# Fitting an antibody Fv to a mixed hydrophobic and charged site on a DUF771 protein

This site on the DUF771 domain-containing protein posed an awkward chemical problem. Its helices and loops placed aromatic and aliphatic side chains right beside acidic and basic ones, so a binder had to cover greasy surface without stripping water from charges it could not pair.

Target sequence: MSEWWSTKDVVKRYKHDMRWLKKNILEKPEFMEILRYRMVMYAGDGGKDWTFEPVKFSEFMRNYFPEIAKGIGE

Starting Fv: VH: QITLKESGPTLVKPTQTLTLTCTFSGFSLSTPGVLVSWIRQPPGKALEWLALILLRNLKFNNPSLKSRLTVTKDTSKNQVVLTMTNMDPVDTATYYCARGRSARGLHYWGQGTLVTVSS VL: DIQMTQSPSSLSTSVGDRVTITCRASQGVNKALAWYQQKPGKAPKLLIYEVSKLQSGVASRFSGSGSGTDFTFTISSLQPEDVATYFCQQLFGLQDTFGQGTKLEIK

A model of the two together, with the target as the first chain:
């Protein structure tokens, strides 16, 4: 099983802190219905910390947030 | 009351393309977080997941069938459409559409439609 | 691909008996595991989601447990109306997989 990303990995990759990511993506109801258990383990769902499945979460980010997923200037 | 109904041909010939439509009543497909799946079941056999669509441009196909499958969502008609190319007699099955949320499973199912592929 | 292996493939037992059906995933699916009941000629009915959560309107004699790769579905006291085929389904990530089913009959 591939190792899932931590919050540190996601913050570094997408260049936004967790407060921003939660507000704008992770805790939006429409995105929670896509992300939860399928590609993101939310804190409290089965562990202390958020974890992200790298392949599927990056696919989600490329589809919905291409400006962030590609990085500005890429 | 939420209902789903599959519609389309019940008999197709080998090599033809199957198009099935799932029409929703009592619920709008424009509602956020709706997951729609297509599942088939050959007579007397196990359920096989075919595809799902979460949003207009977030959709996934069974990798063993991926080149044959297209799933689309038309919110103005409240419909989800499955297209499956190059049909073969082994594709004879009851085809279901189903609705769920997240990883909570599929709570609403259509009645299913039997599609027979005969040579 | 995550494969789901369901056992037994069929089961015959008596009214009032405890029934146990298992599913094993080829890799961890966390809590993304559901159980369905299917009667002949009907679409499947969702019984349990997230391993152990009972769907609204489902009888309390149905239960689920397990974690990671090993999951168990239980009927505490079999009733005549429980004659059906039962399926597990993993919903981890973007690909869904059903178990092959367990046909439950009454002696």
């Amino acid at each position: 099983m591939s190792e899932w990303w931590s919050t540190k990995d996601v913050v570094k990759r997408y260049k936004h802190d967790m407060r921003w990511l939660k507000k704008n993506i992770l805790e939006k109801p429409e995105f929670m219905e896509i992300l939860r258990y399928r590609m993101v383990m939310y804190a409290g769902d089965g562990g202390k910390d958020w974890t992200f499945e790298p392949v599927k979460f990056s696919e989600f980010m490329r589809n919905y947030f291409p400006e962030i997923a590609k990085g500005i200037g890429e | 009351q939420i209902t789903l109904k599959e519609s389309g041909p019940t008999l197709v010939k080998p090599t033809q393309t199957l198009t099935l439509t799932c029409t929703f009543s009592g619920f709008s497909l424009s509602t956020p977080g709706v997951l729609v799946s297509w599942i088939r079941q050959p007579p007397g056999k196990a359920l096989e997941w075919l595809a799902l669509i979460l949003l207009r441009n977030l959709k996934f196909n069974n990798p063993s069938l991926k080149s044959r499958l297209t799933v689309t969502k038309d919110t103005s008609k409240n419909q989800v459409v499955l297209t499956m190319t190059n049909m073969d007699p082994v594709d004879t099955a009851t085809y279901y559409c189903a609705r769920g949320r997240s990883a909570r499973g599929l709570h609403y199912w259509g009645q299913g439609t039997l599609v027979t592929v005969s040579s | 691909d995550i494969q789901m292996t369901q056992s037994p493939s069929s089961l015959s037992t008596s009214v009032g008996d405890r029934v146990t059906i298992t599913c094993r995933a080829s890799q961890g699916v966390n809590k993304a595991l559901a159980w369905y009941q299917q009667k002949p000629g009907k679409a499947p009915k969702l019984l349990i989601y997230e391993v152990s959560k009972l769907q609204s309107g489902v009888a309390s004699r149905f239960s689920g447990s397990g974690s990671g790769t090993d999951f168990t579905f239980t009927i505490s006291s079999l009733q005549p109306e429980d004659v059906a085929t039962y399926f597990c389904q993993q919903l981890f990530g973007l690909q869904d997989t059903f178990g092959q089913g367990t046909k439950l009959e009454i002696k």

The structures and binding effects here may be plausible, but all were computed and none was measured. H: and L: mark the binder's heavy and light chains, and unprefixed residues belong to the target. Numbering runs sequentially along each chain rather than following an antibody scheme. Each mutant was built on the best design so far, the current lead, and compared with it.

## CDR-H2 and the CDR-L3 salt bridge

With H:L58M in place, the target was predicted to be engaged better than by the starting design. The CDR-H2 leucine had only grazed I34 and F60, whereas methionine settled against M39, E59 and F60, and nearby H:R56 gained packing on Y64. A longer, unbranched chain probably followed this surface more easily. The mutant became the current lead.

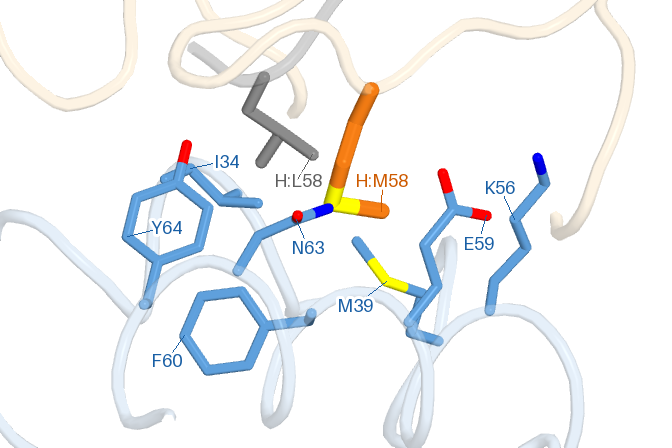
H:L58M near target M39, E59 and F60, with the old side chain gray, the new one orange and target residues blue. Dashes in these pictures mark polar contacts in a single prediction; the text follows the consensus of the predictions, so the two can differ.

For this binder, L:D96T hindered predicted binding. The CDR-L3 aspartate had formed a salt bridge with R38, while threonine found no lasting partner. The pose shifted, adding an H:R101 salt bridge to E33 but separating H:M58 from M39. Losing the counter-charge for R38 was the likely cost, and aspartate stayed.

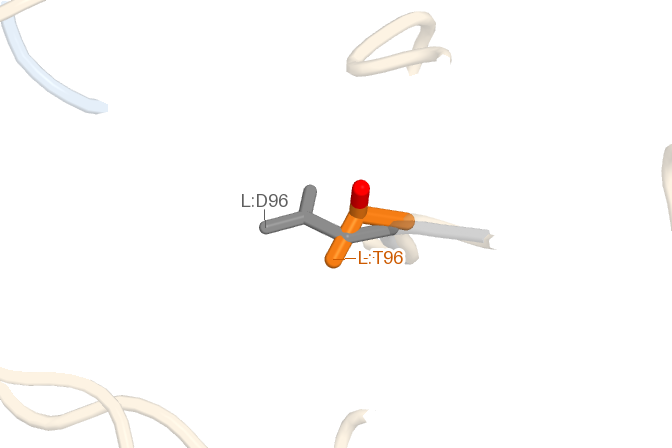
L:D96T, with the old binder laid onto the new pose and no target residue near enough to draw.

What H:M58F and H:R104A produced together was far weaker predicted binding. Methionine had rested on M39, E59 and F60, and the CDR-H3 arginine had brushed E33. The mutant could not be placed reliably on the target, so there were no new contacts to explain the loss or divide the blame. Both substitutions were dropped.

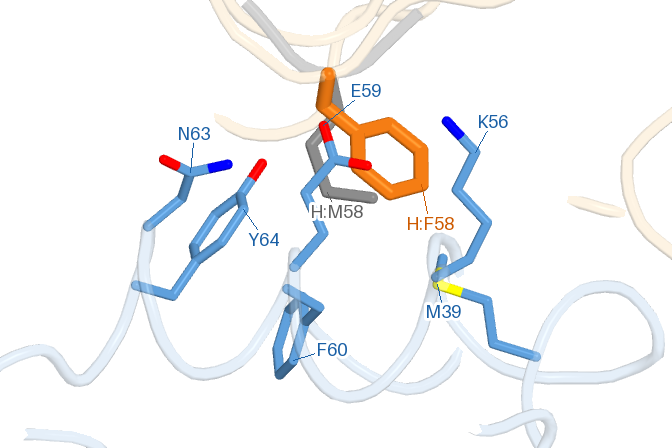
H:M58F, with the mutant laid onto the earlier design's pose near target M39, E59 and F60.

Set against the current lead, the mutant carrying H:M58I and L:K31G was expected to bind more weakly. Isoleucine kept E59 and F60 but exchanged M39 for N63 and Y64, while glycine in CDR-L1 gave up most of the lysine's contact with Y37. Either loss could have mattered, and neither substitution was kept.

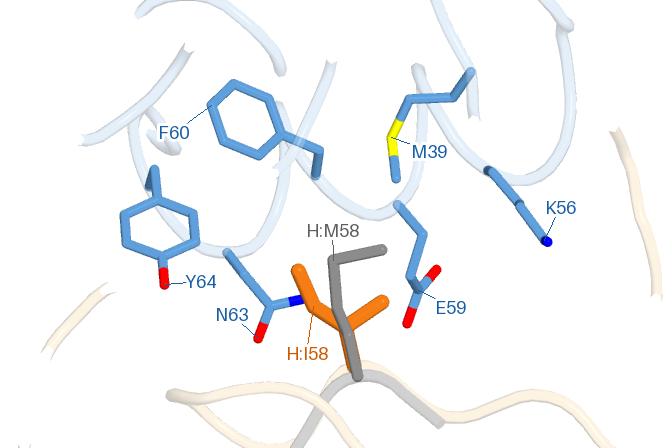
H:M58I among target M39, E59, F60, N63 and Y64.

## The heavy-chain loops around target E33 to R38

Modelled in complex with the target, the H:L54F plus H:S102G mutant was seemingly a stronger binder. In CDR-H2, leucine had hardly reached I34, but phenylalanine lay against both I34 and R38. In CDR-H3, serine had touched I34 and hydrogen-bonded to R38 and the E33 backbone; glycine held only R38, through its own backbone. The ring may have filled spare room while glycine let the loop adjust, though their contributions were not separated. Both joined the current lead.

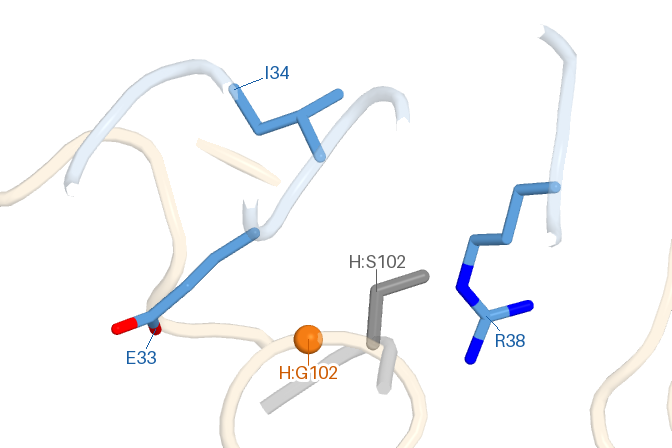
H:S102G beside target E33, I34 and R38.

With H:W52 introduced by H:L52W, the modelled Fv engaged the target less well than the current lead. This CDR-H2 leucine had skimmed R38. Tryptophan reached I34, but the pose moved, H:F54 came off R38, and H:L55 and H:R56 lost hydrogen bonds to Y64 and N63, respectively. The indole was apparently too bulky for the existing arrangement, so leucine remained.

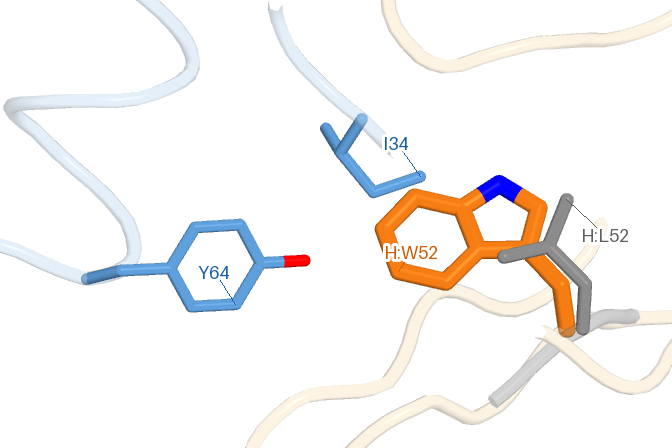
H:L52W near target I34 and Y64, with the old binder laid onto the new pose.

On its own, H:R104A was predicted to hinder binding. In the current lead, this arginine formed a salt bridge with E33, and alanine made no persistent contact in its place. The missing charge pair was the simplest explanation in this background, and arginine was retained.

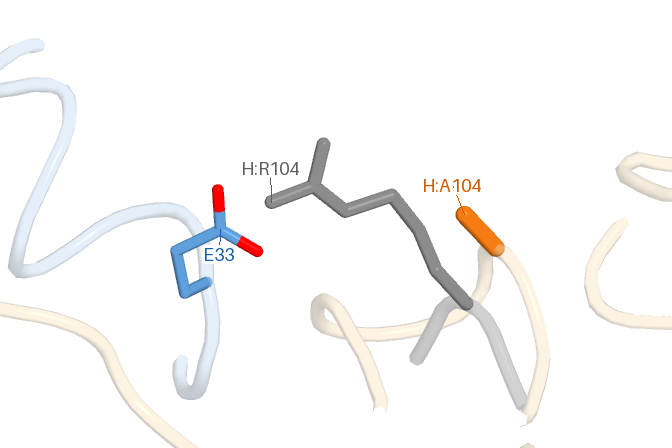
H:R104A opposite target E33.

What H:A103G produced was weaker computed binding. The CDR-H3 alanine had sat against Y37, which glycine scarcely touched. The neighbouring H:G102 also switched its backbone hydrogen bond from R38 to E33, and H:F54 lost R38. The methyl group probably both covered the tyrosine and steadied the loop, and it stayed.

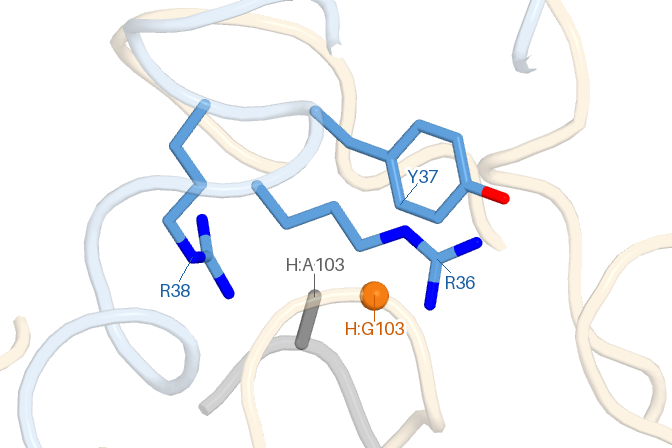
H:A103G beside target R36, Y37 and R38.

## Facing target Y37 and R38

Compared with the current lead, the L:G93E mutant was predicted to bind far more weakly. The CDR-L3 glycine had shared a main-chain hydrogen bond with Y37. Glutamate held no stable contact despite the nearby positive charge of R38, and L:L94 came away from E53. This close backbone approach plausibly left no room for such a side chain, so glycine was kept.

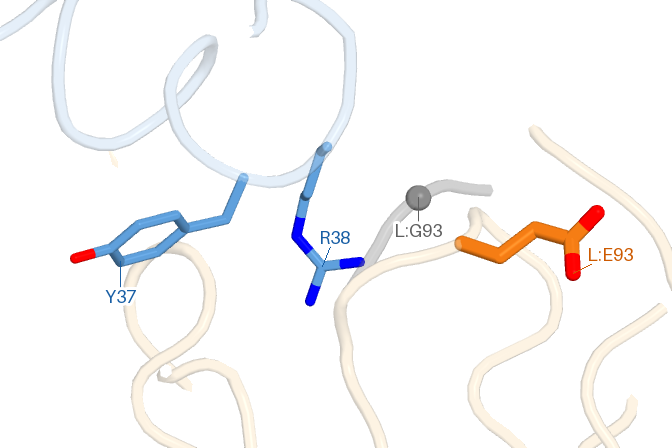
L:G93E next to target Y37 and R38.

The mutant combining H:G102E and L:D96Y, once modelled, appeared a far weaker binder. Both original residues had held R38, one by a backbone hydrogen bond and the other by a salt bridge. No trustworthy pose emerged, so disruption around R38 was only a reasonable guess, and the effects of the two substitutions could not be separated. The pair was discarded.

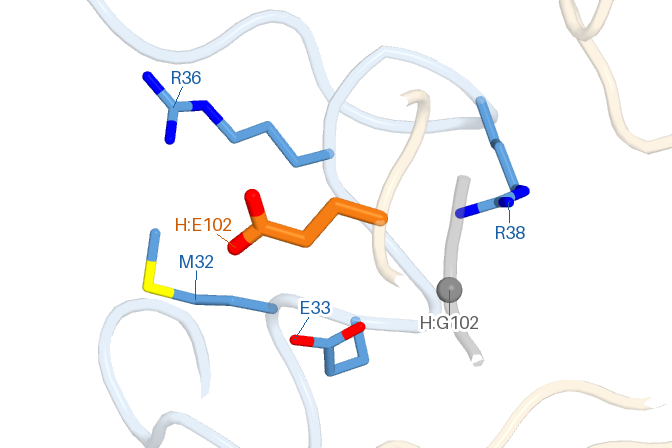
H:G102E with target M32, E33, R36 and R38.

With H:L35Q in place, predicted engagement was poorer than for the current lead. Leucine and glutamine at this CDR-H1 position both made only glancing contact with R38, so the contacts did not explain the result. Leucine, which may have supported the binder's own loop packing, stayed.

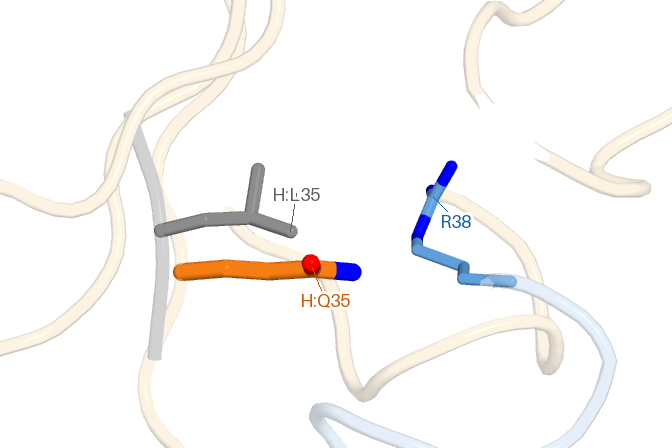
H:L35Q near target R38.

## The helical face and the light-chain side

For this binder, H:R56K was roughly neutral for predicted binding. Lysine preserved the CDR-H2 backbone hydrogen bond to N63 and the packing on Y64. It lacked the arginine's additional hydrogen bond to the N63 backbone but leaned against that residue instead. Either long, basic side chain seemed adequate, and the current lead kept arginine.

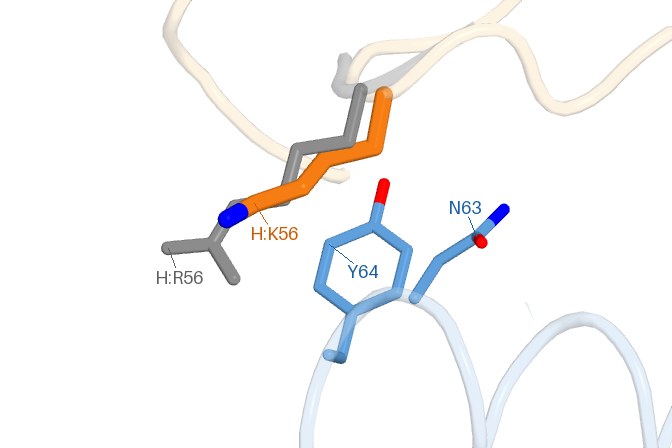
H:R56K beside target N63 and Y64.

What L:N30S produced was tighter predicted binding. Like asparagine, the CDR-L1 serine touched Y37 and hydrogen-bonded to the D45 backbone, but it traded packing on D45 for M41. The smaller polar group may have fitted this loop more snugly. The H:R104 salt bridge to E33 disappeared, suggesting that it was not always needed. This mutant became the current lead.

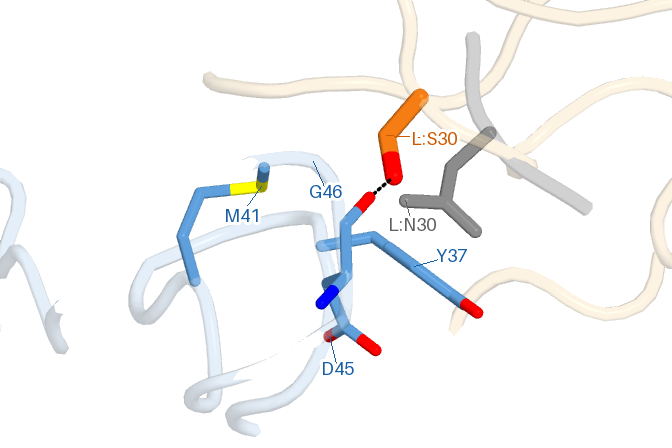
L:N30S among target Y37, M41, D45 and G46.

Against the current lead, the single H:M58F mutant was computed to bind far more weakly. Phenylalanine kept the methionine's contacts with I34, M39, E59 and F60 and even added Y64. However, the backbone hydrogen bonds from H:R56 to N63 and from H:K59 to K56 were lost, as was L:F92 packing on Y37. The rigid ring probably won its extra contact by displacing its neighbours, and methionine stayed.

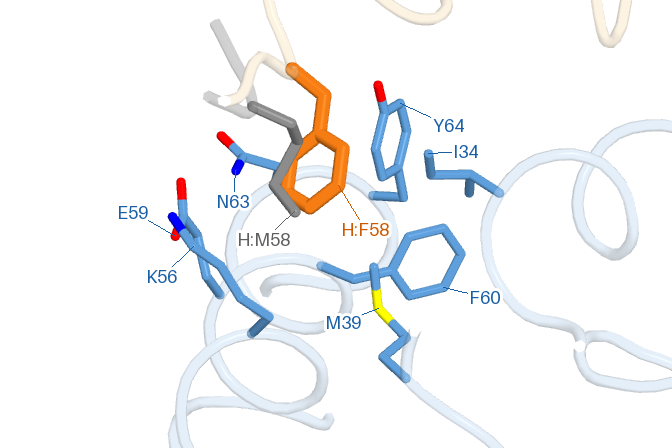
H:M58F amid target I34, M39, E59, F60 and Y64.

In the modelled complex, the L:L91K mutant looked a weaker binder. The CDR-L3 leucine had lightly touched Y37 and R38. Lysine gained a salt bridge with E33 but brought its positive charge close to R38, while H:P32 lost E30 and I34 and H:F54 lost R38. Repulsion and rearranged packing likely outweighed the new pairing, and the substitution was dropped.

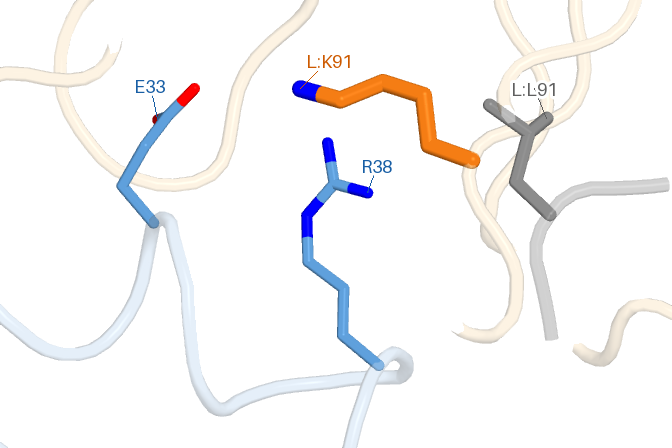
L:L91K with target E33 and R38.

With H:P32M in place, the target was predicted to be engaged about as well as by the current lead. Both residues in CDR-H1 covered E30, F31, I34 and Y64, so the longer chain apparently found little more to grip. The H:R104 salt bridge to E33 returned without a net benefit, and proline was retained.

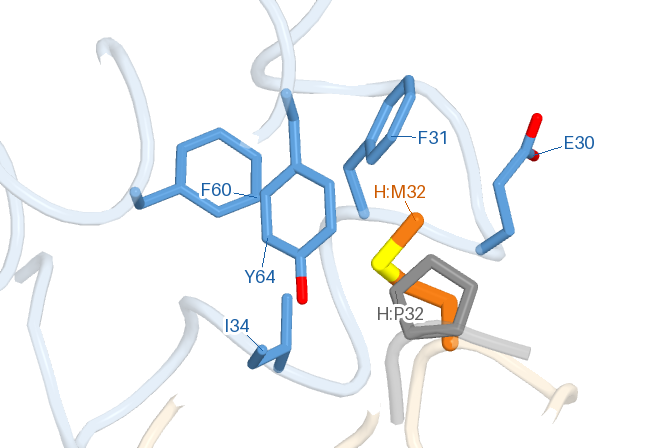
H:P32M against target E30, F31, I34 and Y64.

## The whole interface

The best design overall carried H:L54F, H:L58M, H:S102G and L:N30S. It was predicted to bind far better than the starting Fv, and its interface was modelled with confidence.

Final Fv: VH: QITLKESGPTLVKPTQTLTLTCTFSGFSLSTPGVLVSWIRQPPGKALEWLALIFLRNMKFNNPSLKSRLTVTKDTSKNQVVLTMTNMDPVDTATYYCARGRGARGLHYWGQGTLVTVSS VL: DIQMTQSPSSLSTSVGDRVTITCRASQGVSKALAWYQQKPGKAPKLLIYEVSKLQSGVASRFSGSGSGTDFTFTISSLQPEDVATYFCQQLFGLQDTFGQGTKLEIK

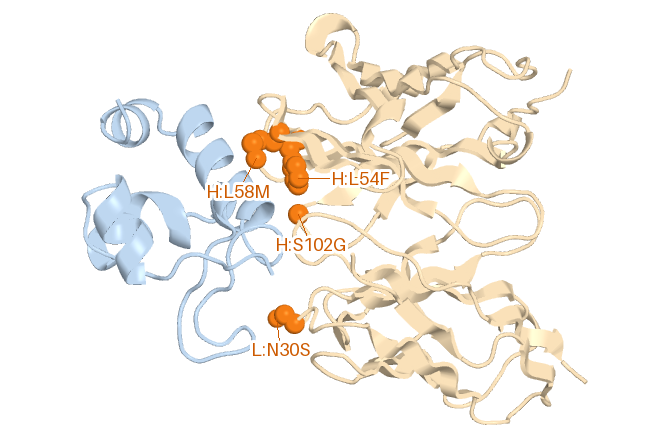
The whole final complex, with the target pale blue, the binder pale orange and the side chains that differ from the start as orange spheres.

On the helical face, the predictions favored hydrophobic packing that left the CDR-H2 backbone hydrogen bonds to K56, N63 and Y64 intact. Flexible H:M58 served better than leucine, isoleucine or phenylalanine, and aromatic H:F54 was favored together with H:G102. There was more freedom at H:P32, which tolerated methionine, and H:R56, which tolerated lysine.

Around Y37 and R38, they favored small residues and matched charge: H:A103 and L:S30 against the tyrosine, L:G93 at its backbone, and acidic L:D96 opposite the arginine. L:F92 covered W4, Y37 and M41, H:R101 paired with E33, and H:R104 fared better than alanine where tested. The changes to avoid, by these predictions, were large rings at H:L52 or H:M58, glutamine at H:L35, glutamate at L:G93, and either removing the counter-charge of R38 or placing a positive charge beside it.